Substitutions in a minibinder against a DUF2511 domain-containing protein

The target was a DUF2511 domain-containing protein from Pseudomonadota.

Target sequence: MKNWFIVLAVACAASPAVAQDFPGAMIADFYMENFSTPKGWTLSYKGNERGTQVFVMDRDLDAFPQPGFLQPIEQLRRVMCGDEALKAMIAAGTIVRVDARDKQDGKTSVTKGPQLTRC

Starting binder sequence: SEEEKKKIIRKMKKLLRMFLESMEDLLDELEENGPNEEVIKKIEQNTKIFLMMMKALLKRLRQ

The two are predicted to dock like this:
Amino acid sequence: MKNWFIVLAVACAASPAVAQDFPGAMIADFYMENFSTPKGWTLSYKGNERGTQVFVMDRDLDAFPQPGFLQPIEQLRRVMCGDEALKAMIAAGTIVRVDARDKQDGKTSVTKGPQLTRC
Amino acid sequence: SEEEKKKIIRKMKKLLRMFLESMEDLLDELEENGPNEEVIKKIEQNTKIFLMMMKALLKRLRQ
């Protein structure tokens, strides 16, 4: 413990940083920097749920109804399996899932997505 | 291609930093709470992921 400022900073910001696993943090950083979502979609990292890295795709289907028939898992697959580093992460045993959180007619509904375990 | 190789090196640096931060957190947990099979499995899994991603990035760097 050479640096008390580092300890204080970790304690103050502990919740989000401590809750993230390395695989989820890597995906969040590499994925969202290099991936453009369809209009009205917003990707966020939810967390690790029993070994599965869970993302949420928020879709505003009231403002942008055209993307509603697109499948969030297919967008995830394209990105994860199209990048060699992210593909290697999947091959190493990382499991990912993206859930759709749709806003339509002023109401929000959540659809749990399938797991991505293999490219 | 030189810009692409610099981008790959930046990804490798970021991968290393995030891996080390995660490992320090996991090792701190073992130090504070004693042996924990769940934490040990996370250390093993994170190490495997790190090595496979780094290997993939090195392969791209050689091209």

Nothing here was measured, and every structure and outcome described was a computational prediction.

The first variant put tryptophan in place of Met53, in the binder's second helix, and gave a predicted loss against the starting design. Methionine had rested on target Met26 and Met89, whereas the tryptophan variant could not be placed reliably. The rigid double ring may have been too bulky for the site.

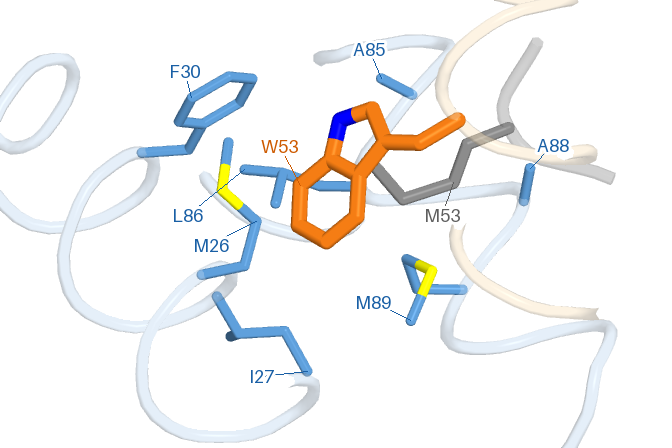
Tryptophan (orange) in place of Met53 (gray), with target residues including Met26, Phe30 and Met89 in blue. The close-ups each come from a single predicted structure, whose polar contacts are dashed; the text goes by what most predictions agree on, which may be fewer bonds.

Isoleucine in place of the neighboring Met52 brought a predicted gain. Methionine had touched target Ala88 and Ala92, while isoleucine lay against Ala85, Ala88 and Met89, so its compact, branched shape perhaps fitted that target helix better. Binder Met53 also reached target Ile27, though the first helix gave up some contacts. This variant became the template, the design on which further substitutions were made and judged.

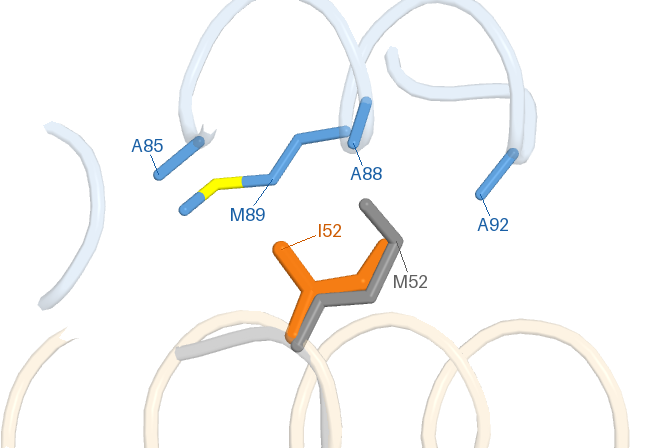
Isoleucine in place of Met52 near target Ala85, Ala88, Met89 and Ala92, with the old binder overlaid on the new pose.

Glutamate in place of Leu15, in the first helix, produced a predicted loss. Leucine had covered target Phe22 and Met26. Glutamate kept only Met26 and sat close to target Asp29, probably trading hydrophobic contact for repulsion between like charges.

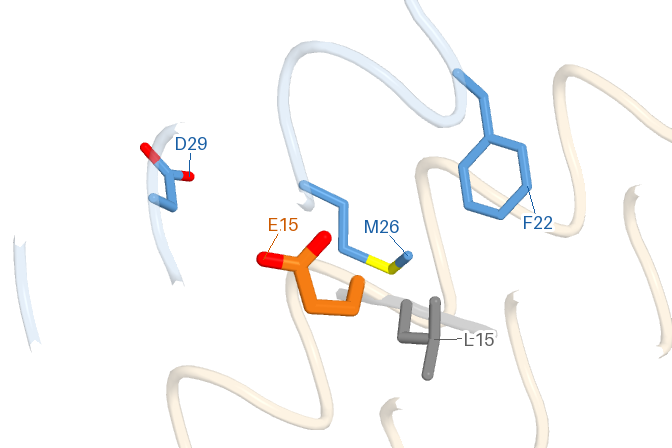
Glutamate in place of Leu15, with target Phe22, Met26 and Asp29.

With leucine in place of Met53, the prediction was a loss. The template's methionine spanned target Pro23, Met26, Ile27 and Met89, but leucine reached only Met89. Together with the tryptophan result, this suggested a site suited to a long, slender, flexible side chain.

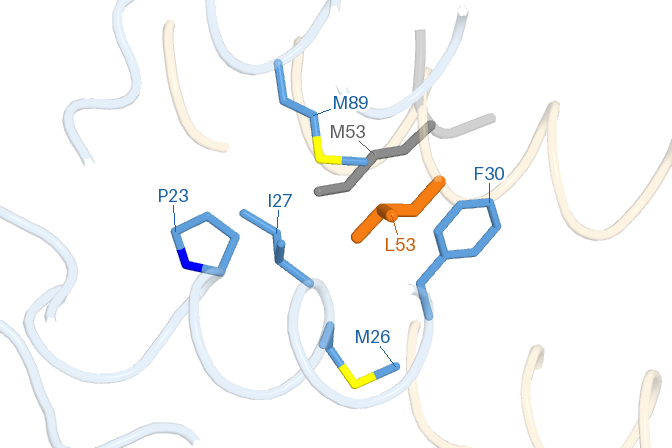
Leucine in place of Met53, with target Pro23, Met26, Ile27, Phe30 and Met89.

Proline in place of Arg60, near the end of the second helix, led to a predicted loss. Arginine had only grazed target Phe30 and Asn34, and proline found no lasting partner. The binder shifted, and its Lys14 took over from Lys11 in the salt bridge to target Glu33. Proline lacks a backbone amide hydrogen and may have distorted the helix end.

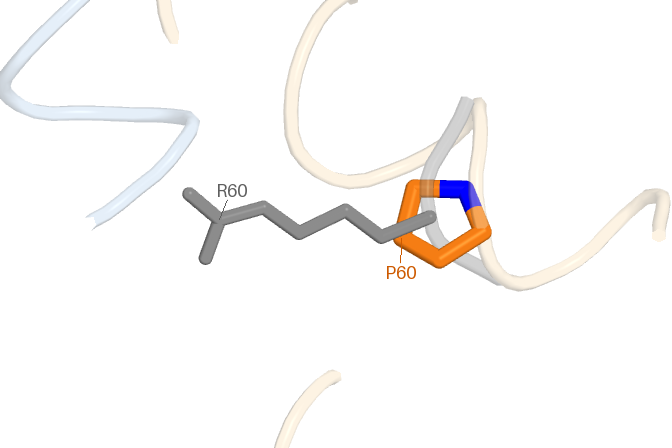
Proline in place of Arg60, with the old binder overlaid on the new pose.

Phenylalanine in place of Arg60 caused a large predicted loss, and the binder's position on the target became uncertain. Arginine's faint contacts did not explain so large an effect, although its positive charge may have mattered near an acidic target surface.

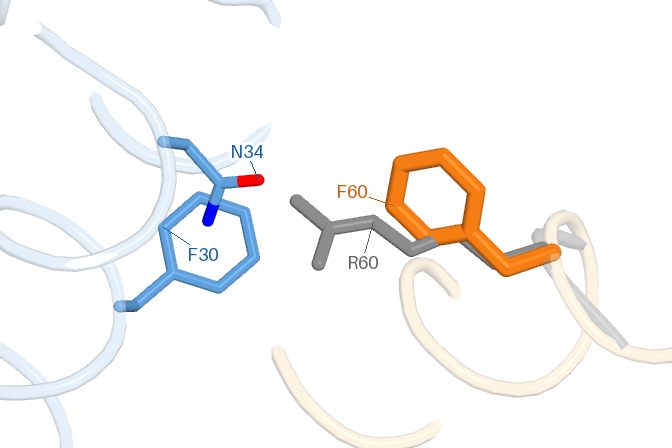
Phenylalanine in place of Arg60 near target Phe30 and Asn34, with the variant overlaid on the earlier pose.

Phenylalanine in place of Ala56, in the second helix, came out as a predicted loss. Alanine had just brushed target Ala85, while the new ring leaned on target Phe30 and binder Met18 picked up target Ala19. These added contacts left the loss unexplained.

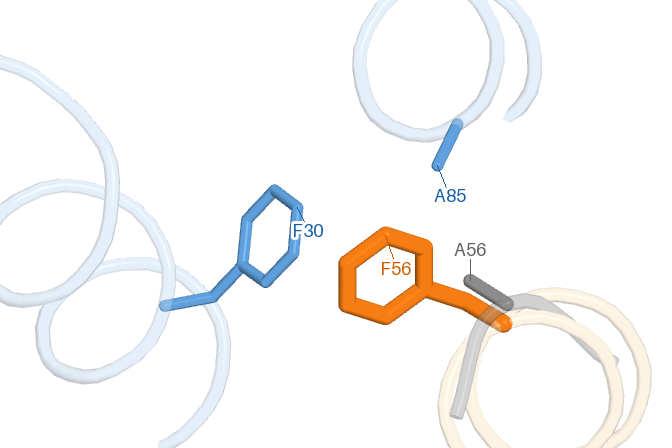
Phenylalanine in place of Ala56, with target Phe30 and Ala85.

For isoleucine in place of Lys11, in the first helix, the predicted loss was large. Lysine had formed a salt bridge with target Glu33, which a short, uncharged side chain could not replace, and no dependable binding arrangement emerged.

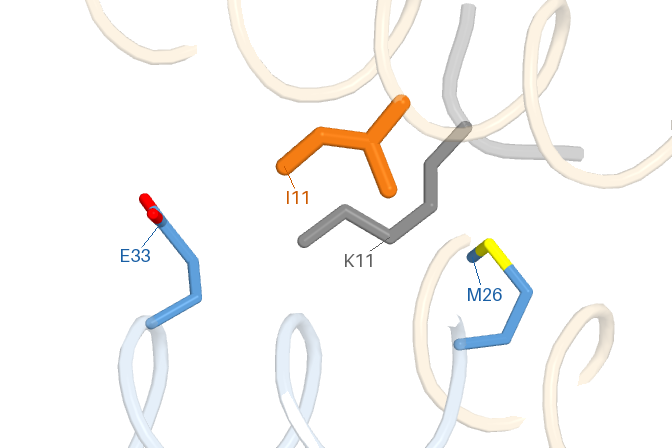
Isoleucine in place of Lys11, with target Met26 and Glu33.

Arginine in place of Ile49, in the second helix, resulted in a large predicted loss. Isoleucine had nestled against target Pro23 and Met89, and with arginine the complex was poorly defined. A long, charged side chain was probably hard to bury in that nonpolar patch.

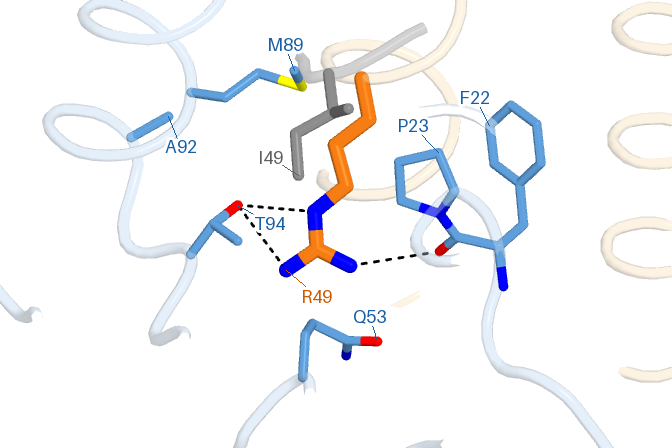
Arginine in place of Ile49, with target residues including Phe22, Pro23 and Met89.

Valine in place of Lys11 gave a large predicted loss. As with isoleucine, the partner for target Glu33 was gone and the binder could not be placed with confidence. Both substitutions removed a charge and introduced a beta-branched residue less suited to a helix, so either effect could have contributed.

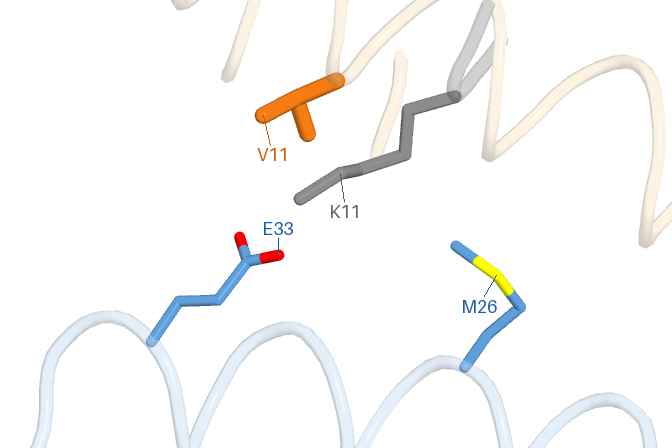
Valine in place of Lys11, with target Met26 and Glu33.

Aspartate in place of Asn46, in the second helix, yielded a predicted gain. Both side chains lay against target Phe22, and the only new contact was a distant one, between binder Ala56 and target Phe30. The local contacts offered no clear reason for the gain. Asp46 joined Ile52 in the template.

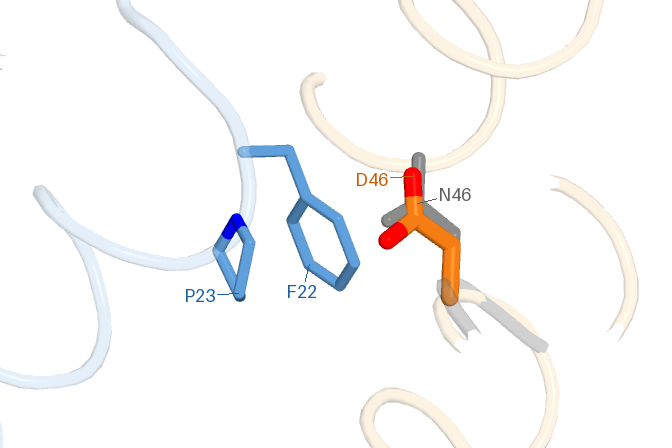
Aspartate in place of Asn46, with target Phe22 and Pro23.

Glutamate in place of Ile52 left the prediction essentially unchanged. It exchanged isoleucine's contacts with target Ala85, Ala88 and Met89 for one with Ala92. The binder moved, losing the salt bridge from its Lys11 to target Glu33 and forming another from its Lys42 to target Asp21. These changes may have offset one another, and the template kept isoleucine.

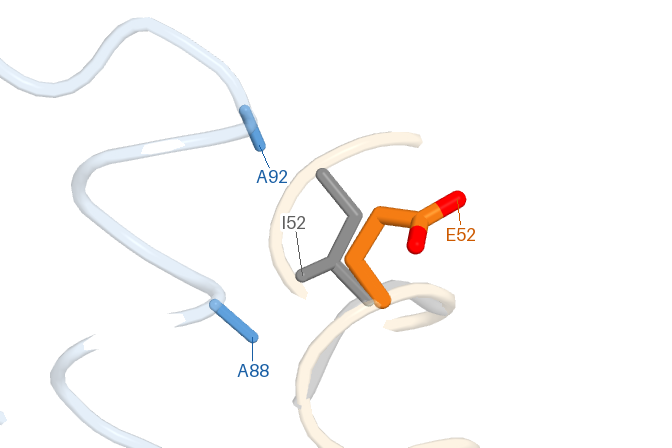
Glutamate in place of Ile52 near target Ala88 and Ala92, with the old binder overlaid on the new pose.

Isoleucine in place of Arg60 was a predicted loss. Where arginine had skimmed target Phe30 and Asn34, isoleucine met target Glu84 in a shifted complex. Binder Lys11 switched from target Glu33 to Asp83, and binder Gln45 lost its hydrogen bond to the backbone of target Gly93. With the proline and phenylalanine results, this suggested that arginine helped to orient the binder.

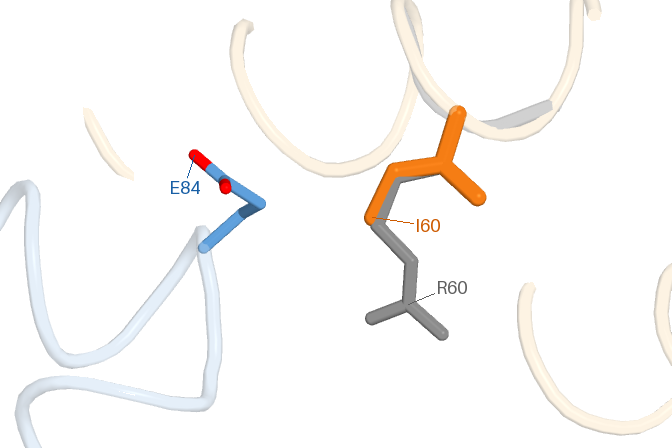
Isoleucine in place of Arg60 near target Glu84, with the old binder overlaid on the new pose.

Tyrosine in place of Leu15 delivered a large predicted gain. Leucine had contacted target Phe22 and Met26, whereas tyrosine lay against target Met26, Asp29 and Phe30 and hydrogen-bonded to Asp29 and the Phe30 backbone. New salt bridges joined binder Lys7 to target Glu33 and binder Lys11 to target Asp29. A ring tipped with a hydrogen-bond donor seemed to suit this partly hydrophobic, partly acidic site, where glutamate had brought a like charge. Tyr15 was carried into the template.

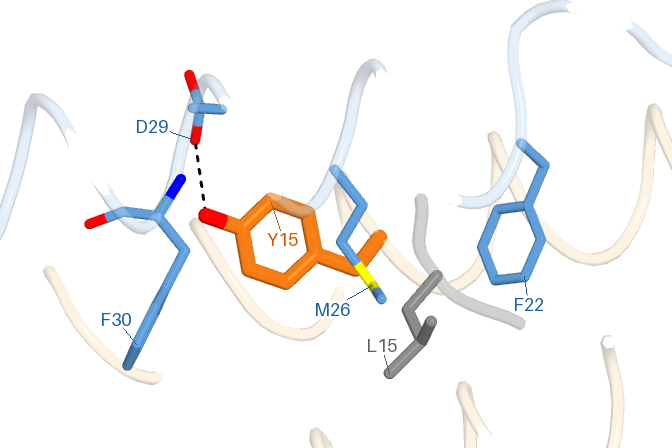
Tyrosine in place of Leu15, with target Phe22, Met26, Asp29 and Phe30.

Tyrosine in place of Phe19, a turn further along the first helix, made no appreciable difference to the prediction. Either ring rested on target Phe22, and the added hydroxyl found no partner on the target. Phenylalanine stayed.

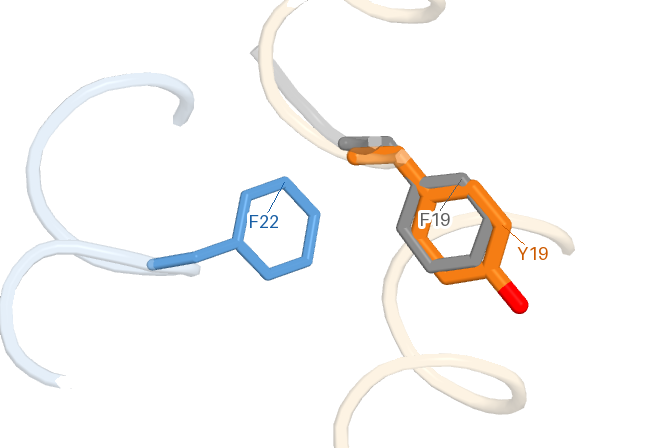
Tyrosine in place of Phe19, with target Phe22.

Methionine in place of Ser22, in the binder's first helix, was predicted to be about level with the template. It kept serine's contact with target Phe22 and extended to target Ala19, whose backbone also gained a hydrogen bond from binder Lys42. Extra contact with this target loop apparently added little, and serine was retained.

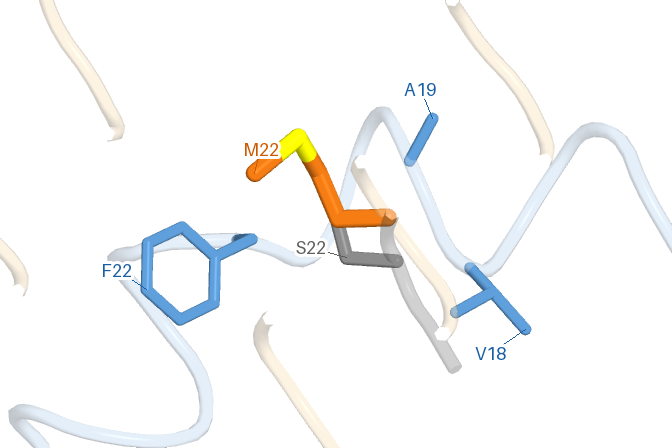
Methionine in place of binder Ser22, with target Val18, Ala19 and Phe22.

The best design overall carried Tyr15, Asp46 and Ile52. It showed a large predicted gain over the start and had a confidently modelled interface.

Final binder sequence: SEEEKKKIIRKMKKYLRMFLESMEDLLDELEENGPNEEVIKKIEQDTKIFLIMMKALLKRLRQ

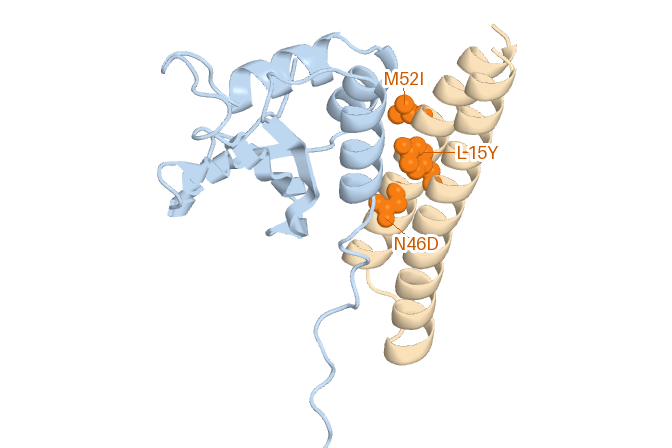
The final complex, with the target in pale blue, the binder in pale orange and the side chains that differ from the start as orange spheres.

The predictions favored a binder that covered the hydrophobic patch formed by target Phe22, Pro23, Met26, Phe30 and Met89. On the binder, that meant nonpolar Ile49 and flexible Met53 at the center, with Met18, Phe19, Asp46 and Phe50 gathered around target Phe22. Binder position 15 did best with tyrosine, which combined ring packing with hydrogen bonding. Position 52 preferred isoleucine to methionine but also tolerated glutamate.

Around that patch, the predictions favored positive charge. Binder Lys7, Lys11 and Lys14 faced target Asp29 and Glu33, binder Lys59 paired with target Glu84, and binder Arg60 ended up resting on target Phe30 with a hydrogen bond to target Asn34. The binder changes to avoid were an acid at position 15, arginine at 49, tryptophan or leucine at 53, a bulky ring at 56, and nonpolar replacements for Lys11 or Arg60.